The target is a helix-turn-helix transcriptional regulator from Burkholderiales: MEKVLVTASEAAAMLSMGRSTFFRKVTQGDLPQPVKFGGVTRWRVDDIRAVGQASQPTMPSTHDAEADIAHGCTQP

The starting antibody Fv, with heavy (HC) and light (LC) chains each numbered sequentially, is: VH: EVQLVQSGAEVKKPGSSVKVSCKASGGTFSKYVISWVRQAPGQGLEWMGVIYVLIDLTDYAQKFQGRVTITADESTSTAYMELSSLRSEDTAVYYCARNITSGDTWGIDYWGQGTLVTVSS VL: NFMLTQPHSVSESPGKTVTISCTRSSGSIGSNSVQWYQQRPGSAPTTVIYRNSYRPSGVPDRFSGSIDSSSNSASLTISGLKTEDEADYYCQSSESGSTPLVFGGGTKLTVL

Structure prediction before any mutation:
């Protein structure tokens, strides 16, 4: 049965990055935010896969006011 | 401006524990990454561990694994470091410090004033 | 893992220029940023250089930082030395993907 939630270590491994690099990028808003429950911190697998498949809409710091704000893995 | 204000000096007996607080102001505490660094008398700086407040996750230096616990309370914007099983070698000034979180830089931008912990009988 | 080696002490006269070296034992100095901290006697450290060469707000422009890949080292340069610059100076770096901060052993600057 496929997991729907992963640990920080599993999420980092899925993205081919070190655990501390993963933490920093989550804190910076560059990667998906975790879910927290019962004293545990987990990531949704679908959110992690979306990062690995393609760039999501651009980071907020590049807001061009045309019609859209592009969305990326750094959304709050 | 970002400030880190630590609890006052402590005198402890060998075998006991100490818990040092670090109250942050001047930014969004939930996004802070806070390191704890100690300095024994006449010695250099020694990194103990870090907390990523946003995700409530810690990493500890191997030397302190099993004796140190770093926590954060977002409601009070306060981080804590607890060191157990104290011995005389743990006599030091303990600093909290905010890690730089922009780019790939891994260092410190703001330091607390330090907390002297003296371990003696 | 790596070490950062600093001279134990340096001294120079007021108004002159001093350079404090920080040599990395393994891996490239350029692979991760170098920070510099000033610690006056009895005080907490303060950050005077981050990302090799940037100064935080309030740090005088007579403080500068650089790296040199050929010697695998970083340098803190203080020009126009003042007696208030007398302090211990620590360099610091890290490894990619790793959480520890690695500090140099510190350099005592005396302004004679």
């Amino acid at each position: 049965m496929e997991k729907v939630l992963v640990t920080a270590s599993e999420a980092a491994a899925m993205l081919s990055m070190g655990r501390s690099t993963f933490f920093r990028k989550v804190t910076q808003g560059d990667l998906p935010q975790p879910v927290k429950f019962g004293g545990v911190t987990r990531w949704r697998v679908d959110d992690i896969r979306a990062v690995g498949q393609a760039s999501q809409p651009t980071m907020p710091s590049t807001h061009d006011a045309e019609a859209d704000i592009a969305h990326g893995c750094t959304q709050p | 401006e970002v400030q880190l204000v630590q609890s006052g000096a402590e005198v402890k007996k060998p075998g006991s524990s100490v818990k040092v607080s670090c109250k942050a102001s001047g930014g969004t505490f939930s996004k802070y990454v806070i390191s704890w660094v100690r300095q024994a008398p006449g010695q250099g700086l020694e990194w103990m561990g870090v907390i990523y407040v946003l995700i409530d996750l810690t990493d500890y230096a191997q030397k302190f694994q099993g004796r140190v616990t770093i926590t954060a309370d977002e409601s009070t914007s306060t981080a804590y470091m607890e060191l157990s099983s104290l011995r005389s070698e743990d006599t030091a000034v303990y600093y909290c410090a905010r890690n730089i979180t922009s780019g790939d830089t891994w260092g410190i931008d703001y330091w607390g004033q330090g907390t002297l912990v003296t371990v003696s009988s | 893992n790596f070490m950062l080696t600093q001279p134990h002490s340096v001294s120079e006269s007021p108004g002159k220029t001093v350079t404090i070296s920080c040599t990395r034992s393994s891996g490239s100095i350029g692979s991760n940023s170098v920070q510099w901290y000033q610690q006056r006697p009895g005080s907490a450290p303060t950050t005077v250089i981050y990302r090799n060469s940037y100064r935080p707000s309030g740090v005088p422009d007579r403080f500068s930082g650089s790296i040199d890949s050929s010697s695998n080292s970083a340098s803190l340069t203080i020009s126009g030395l003042k007696t208030e610059d007398e302090a211990d100076y620590y360099c610091q770096s890290s490894e990619s993907g790793s959480t520890p901060l690695v500090f140099g052993g510190g350099t005592k600057l005396t302004v004679l």

Every structure and outcome here reflects a computed view of the interface, not a laboratory measurement.

After HC D59Q, HC W106N and LC G97H, the binder is predicted to hold the target far more loosely than the starting parent sequence does. The substitutions remove the charge that pairs HC Asp59 with target Arg19 and the HC Trp106 ring lying against target Arg24. They also enlarge LC Gly97, which forms a backbone hydrogen bond with target Ser20. No reliable pose emerges, and their effects cannot be separated.

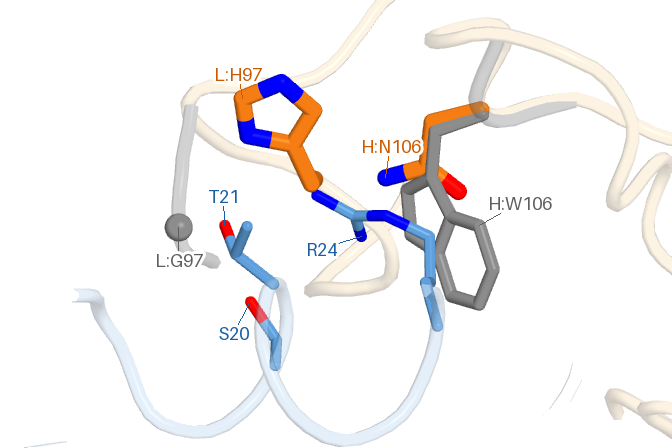
LC G97H and HC W106N near target Ser20, Thr21 and Arg24, with old side chains gray, new ones orange and target residues blue. Only one of the repeated predictions is pictured each time, with dashes for its possible hydrogen bonds; some don't hold up in repeat predictions, and the text doesn't count them.

The combination of HC K31E, D56S and D104L counts as a heavy loss for predicted binding. In the parent sequence, HC Lys31 and Asp56 only graze target Thr27 and Lys36, respectively, and HC Asp104 has no stable partner. These contacts do not explain so large an effect.

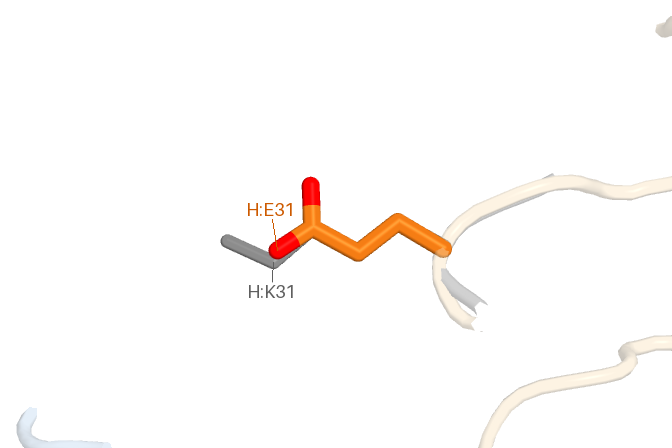
HC K31E, with no target residue close enough to be drawn.

For HC Y52L, V53A and L57R, the computed change in binding is a large decrease. HC Tyr52 and Leu57 originally rest against target Phe23, the leucine also reaching target Trp43, while HC Val53 makes no lasting contact. Losing a ring and adding a charge plausibly spoils this hydrophobic cluster.

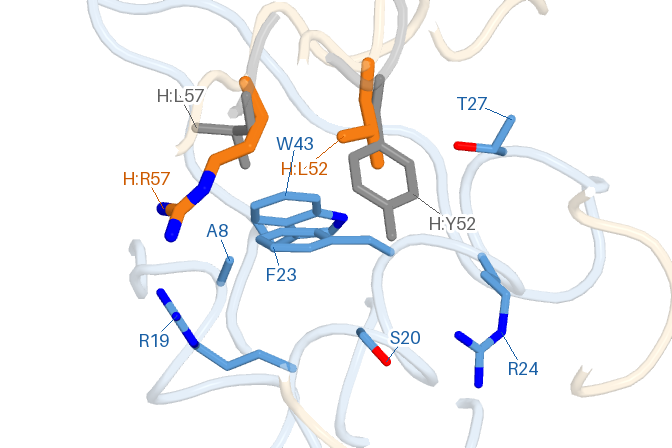
HC L57R and Y52L with target Arg19, Phe23, Arg24 and Trp43.

With HC I55Q, D59E and T101L present, the binder's hold is expected to loosen. HC Ile55 nestles among target Phe23, Val26, Pro34 and Trp43, nonpolar surroundings that probably suit glutamine poorly. The variant also alters the salt bridge partner of target Arg19 and a backbone hydrogen bond partner of target Gln28, so the cause remains open.

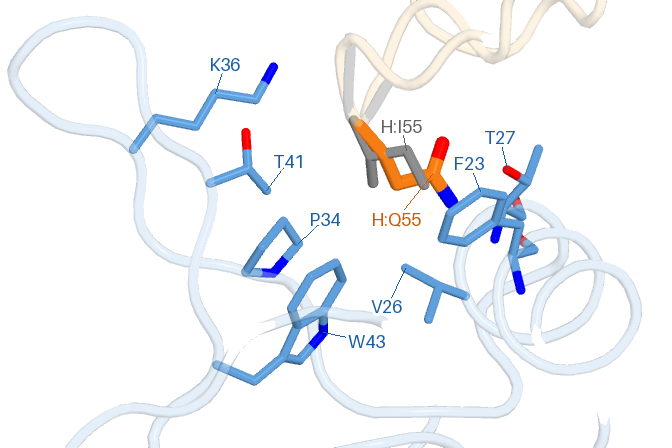
HC I55Q with target Phe23, Val26, Pro34 and Trp43.

Once HC K31Y, I55Y and W106S are made, the modelled interaction is severely undermined. Tyrosine may crowd the space that HC Ile55 fills, and serine cannot cover target Arg24 as tryptophan does. HC Lys31 has little contact to lose.

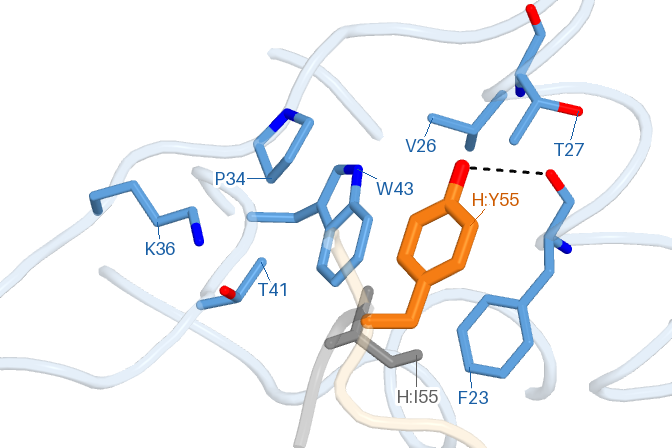
HC I55Y with target Phe23, Val26, Pro34 and Trp43.

For the LC T99D variant, predicted binding surpasses that of the parent sequence. In CDR-L3, threonine leans on target Ser20, whereas aspartate hydrogen bonds to it, and the negative charge probably suits nearby target Arg19 and Arg24. The pose shifts, bringing HC Leu54 against target Val26, HC Glu74 into a salt bridge with target Lys36, and LC Ser98 into a backbone hydrogen bond with target Arg24. This variant becomes the parent sequence.

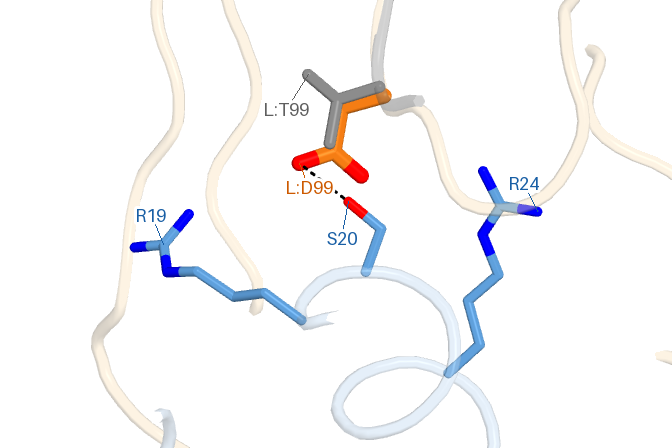
LC T99D with target Arg19, Ser20 and Arg24.

After HC Y52E, the binder is predicted to grip far more loosely than the parent sequence does. The CDR-H2 tyrosine lies against target Phe23 and Arg24. Glutamate could in principle pair with the arginine, but apparently cannot replace the ring's broad surface.

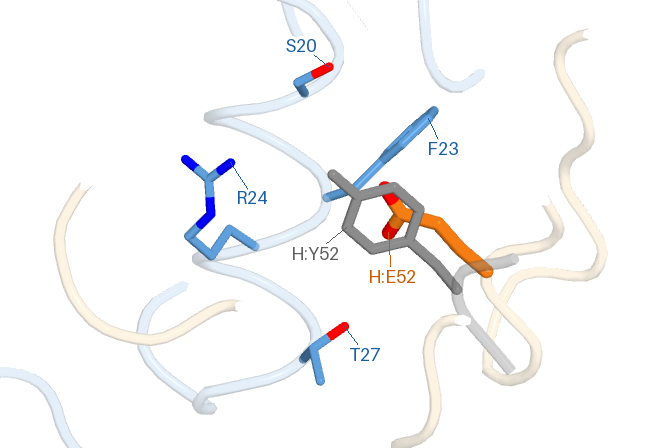
HC Y52E with target Ser20, Phe23, Arg24 and Thr27.

HC I55Y alone rates as a major setback for modelled binding. Isoleucine fits against target Phe23, Pro34 and Trp43 and makes a backbone hydrogen bond to target Thr41. The variant finds no dependable pose, suggesting that this site, although lined with aromatic residues, cannot accommodate a bulky ring with a polar tip.

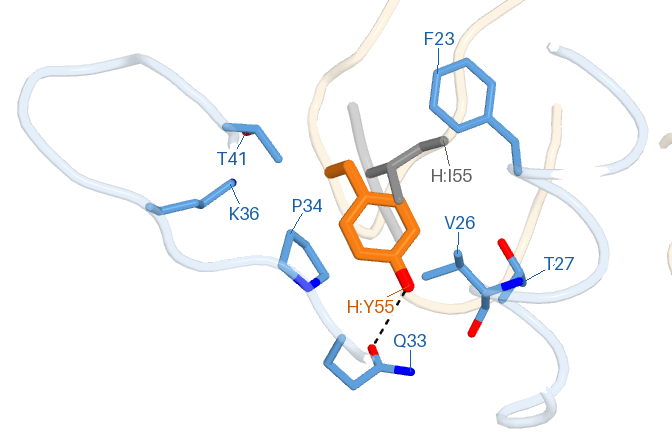
HC I55Y with target Phe23, Val26, Pro34 and Thr41.

For HC T28H, Y52Q and I55R, the predicted effect on binding is a steep fall. HC Thr28 touches and hydrogen bonds to target Asp68 in the parent sequence. The likelier difficulty is that two side chains covering target Phe23 become strongly polar or charged at once.

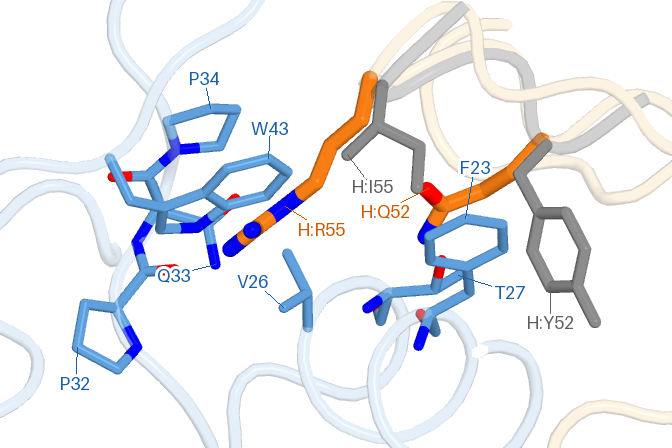
HC I55R and Y52Q with target Phe23, Val26, Pro34 and Trp43.

Provided HC T101H, G103K and D109F are present, the hold is expected to slacken greatly. In CDR-H3, HC Thr101 and Gly103 make backbone hydrogen bonds with target Gln28, while HC Asp109 has no steady contact. Such bonds depend on loop shape, which larger side chains may distort, especially in place of glycine.

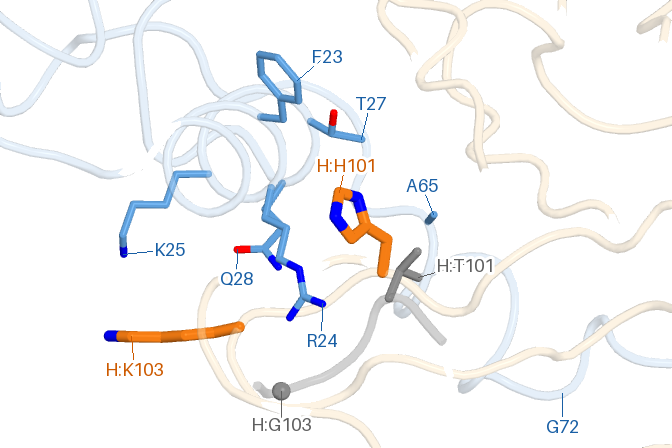
HC T101H and G103K with target Arg24, Lys25, Thr27 and Gln28.

Once HC K31H, I55N and S102Q are introduced, the computed interaction is weakened. The binder adopts a different pose, in which HC Asn55 hydrogen bonds to target Gln33 and makes a backbone hydrogen bond with target Lys36. Isoleucine's packing against target Phe23, Pro34 and Trp43 is gone, as are the glancing contacts of HC Lys31 and Ser102. The polar bonds seem a poor exchange for buried nonpolar surface.

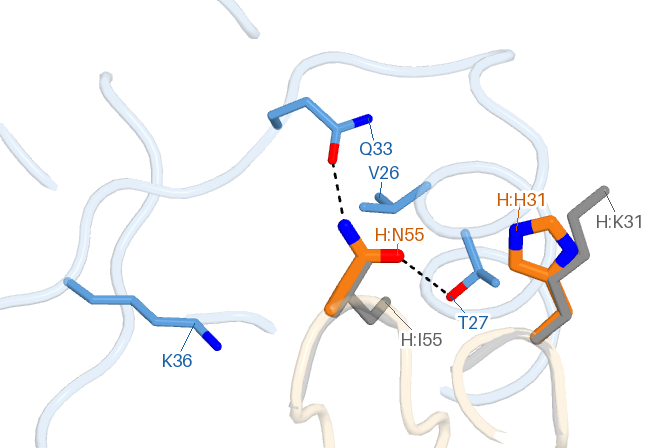
HC I55N and K31H with target Val26, Thr27, Gln33 and Lys36.

Predicted binding by the LC S33A variant resembles that of the parent sequence. Neither serine nor alanine at this CDR-L1 position engages the target consistently, and the substitution is not kept.

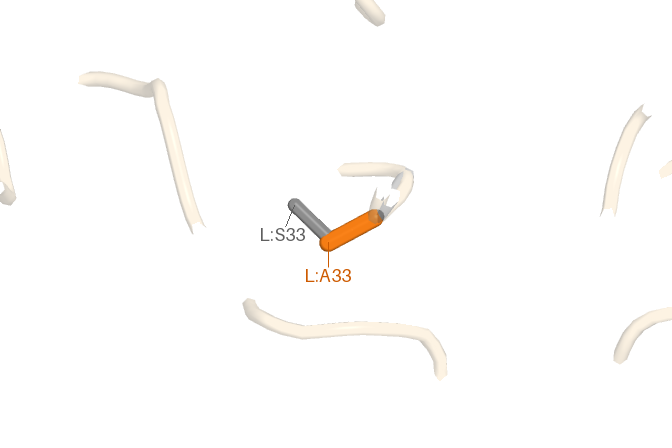
LC S33A, with no target residue near enough to be shown.

After HC L54I, HC L57E and LC Y54K, the binder is predicted to hold on far more tightly than the parent sequence does. HC Glu57 keeps leucine's contact with target Phe23 and adds a salt bridge to target Arg19, a dual role suited to glutamate's short hydrocarbon stem and charged tip. HC Ile54 rests on target Pro34 instead of Val26 and retains the backbone hydrogen bond to target Lys36.

In CDR-L2, where tyrosine has no stable contact, LC Lys54 lies along target Gln75 and hydrogen bonds to the backbone of target Pro76, which LC Arg51 now also touches. HC Ile55 regains target Val26 but loses its bond to target Thr41. All three substitutions enter the parent sequence.

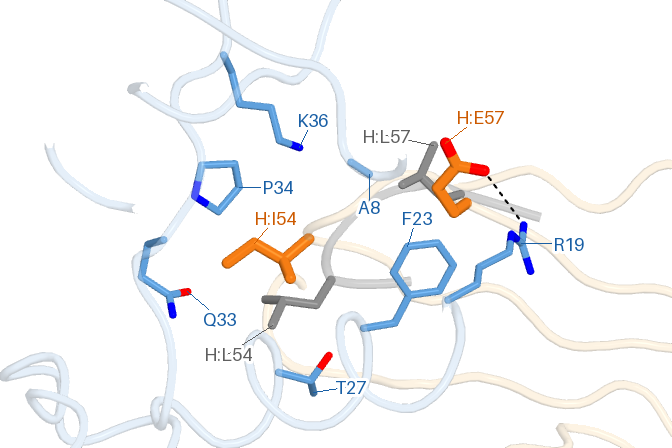
HC L54I and L57E with target Arg19, Phe23, Pro34 and Lys36.

The reversion HC I54L counts as neutral for predicted binding. Leucine keeps the contacts with target Pro34 and Lys36 and adds target Val26, while a shift in pose separates HC Ile100 from target Cys73, and LC Tyr50 from target Cys73 and Thr74. The preceding gain therefore probably comes from HC L57E, LC Y54K or both. Isoleucine stays.

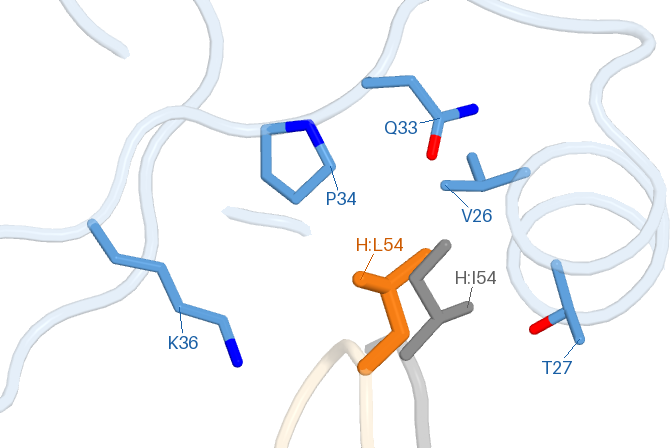
HC I54L with target Val26, Pro34 and Lys36.

For LC Y50I, the computed change in binding is essentially none. This framework tyrosine touches target Cys73 and hydrogen bonds to the backbone of target Thr74 and Gln75, whereas isoleucine makes no lasting contact. As the pose shifts, HC Ile100, HC Tyr110 and LC Arg51 also release target Cys73, His71 and Pro76, respectively. These contacts with the target's tail thus appear to contribute little. The parent sequence is retained.

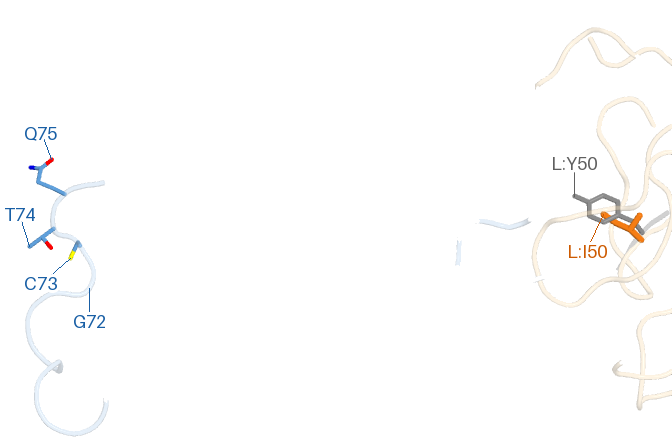
LC Y50I with target Gly72, Cys73, Thr74 and Gln75.

With HC Y52R, LC R55H and LC P56E in place, the hold is expected to loosen sharply. HC Tyr52 covers target Phe23 and Arg24 and hydrogen bonds to the latter. LC Arg55 only brushes target Gly72 and Gln75, and LC Pro56 sits against target Cys73. The variant cannot be placed reliably, so its contacts are unknown.

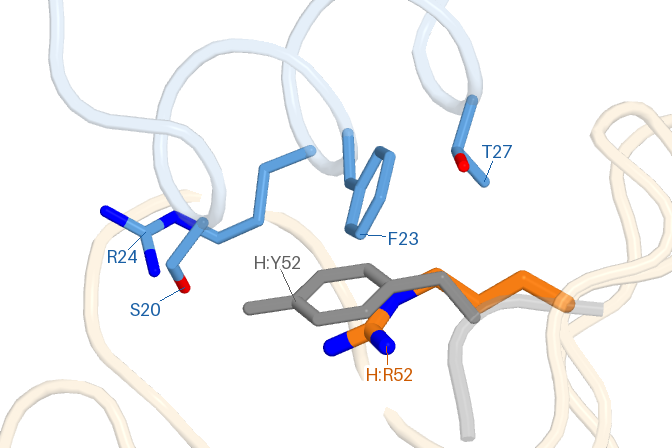
HC Y52R with target Ser20, Phe23, Arg24 and Thr27.

Once HC Y52R is made by itself, the modelled interaction is severely undermined, so this substitution could account for the preceding loss. Repulsion from target Arg24 may contribute, but glutamate also fares badly here, making the missing aromatic ring the likelier common cause.

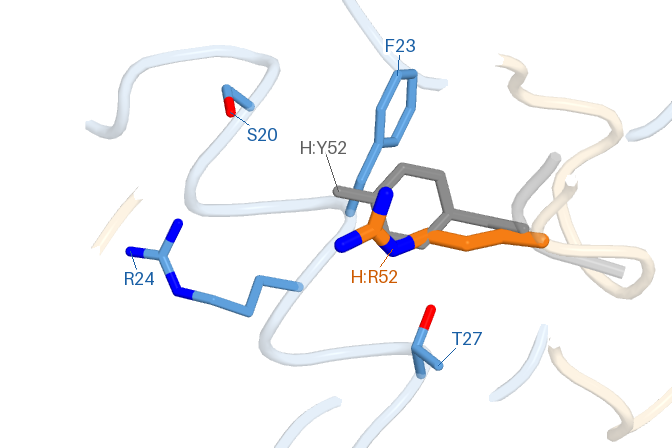
HC Y52R alone, with target Ser20, Phe23, Arg24 and Thr27.

The best design overall, predicted to bind far better than the start, carries HC L54I, HC L57E, LC Y54K and LC T99D: VH: EVQLVQSGAEVKKPGSSVKVSCKASGGTFSKYVISWVRQAPGQGLEWMGVIYVIIDETDYAQKFQGRVTITADESTSTAYMELSSLRSEDTAVYYCARNITSGDTWGIDYWGQGTLVTVSS VL: NFMLTQPHSVSESPGKTVTISCTRSSGSIGSNSVQWYQQRPGSAPTTVIYRNSKRPSGVPDRFSGSIDSSSNSASLTISGLKTEDEADYYCQSSESGSDPLVFGGGTKLTVL

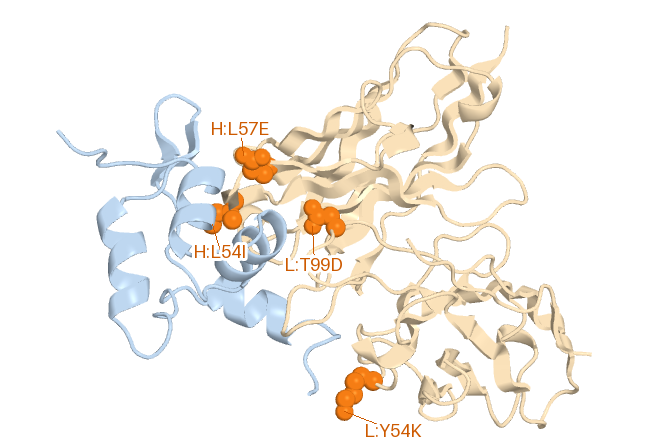
The final complex, with the target pale blue, the binder pale orange and side chains that differ from the start as orange spheres.

The predictions favor a hydrophobic CDR-H2 core around target Phe23, with tyrosine at HC 52 and a compact aliphatic isoleucine at HC 55 reaching target Val26 and Trp43. HC 54 accepts either leucine or isoleucine.

Beside that core, they favor acidic side chains facing the target's basic residues. LC Asp99, which in the final model bonds to target Ser20 and pairs with target Arg24, has the clearest support. HC Glu57, facing target Arg19, and LC Lys54, at the target's tail, are supported only jointly. HC Trp106 and the CDR-H3 backbone facing target Gln28 seem worth preserving, although they are altered only in combinations.

The predictions argue against either charge at HC 52, against tyrosine at HC 55 and, less directly, against polar or charged residues there. LC 33 and LC 50 tolerate the substitutions tried, even though the latter gives up much of the contact with the target's tail.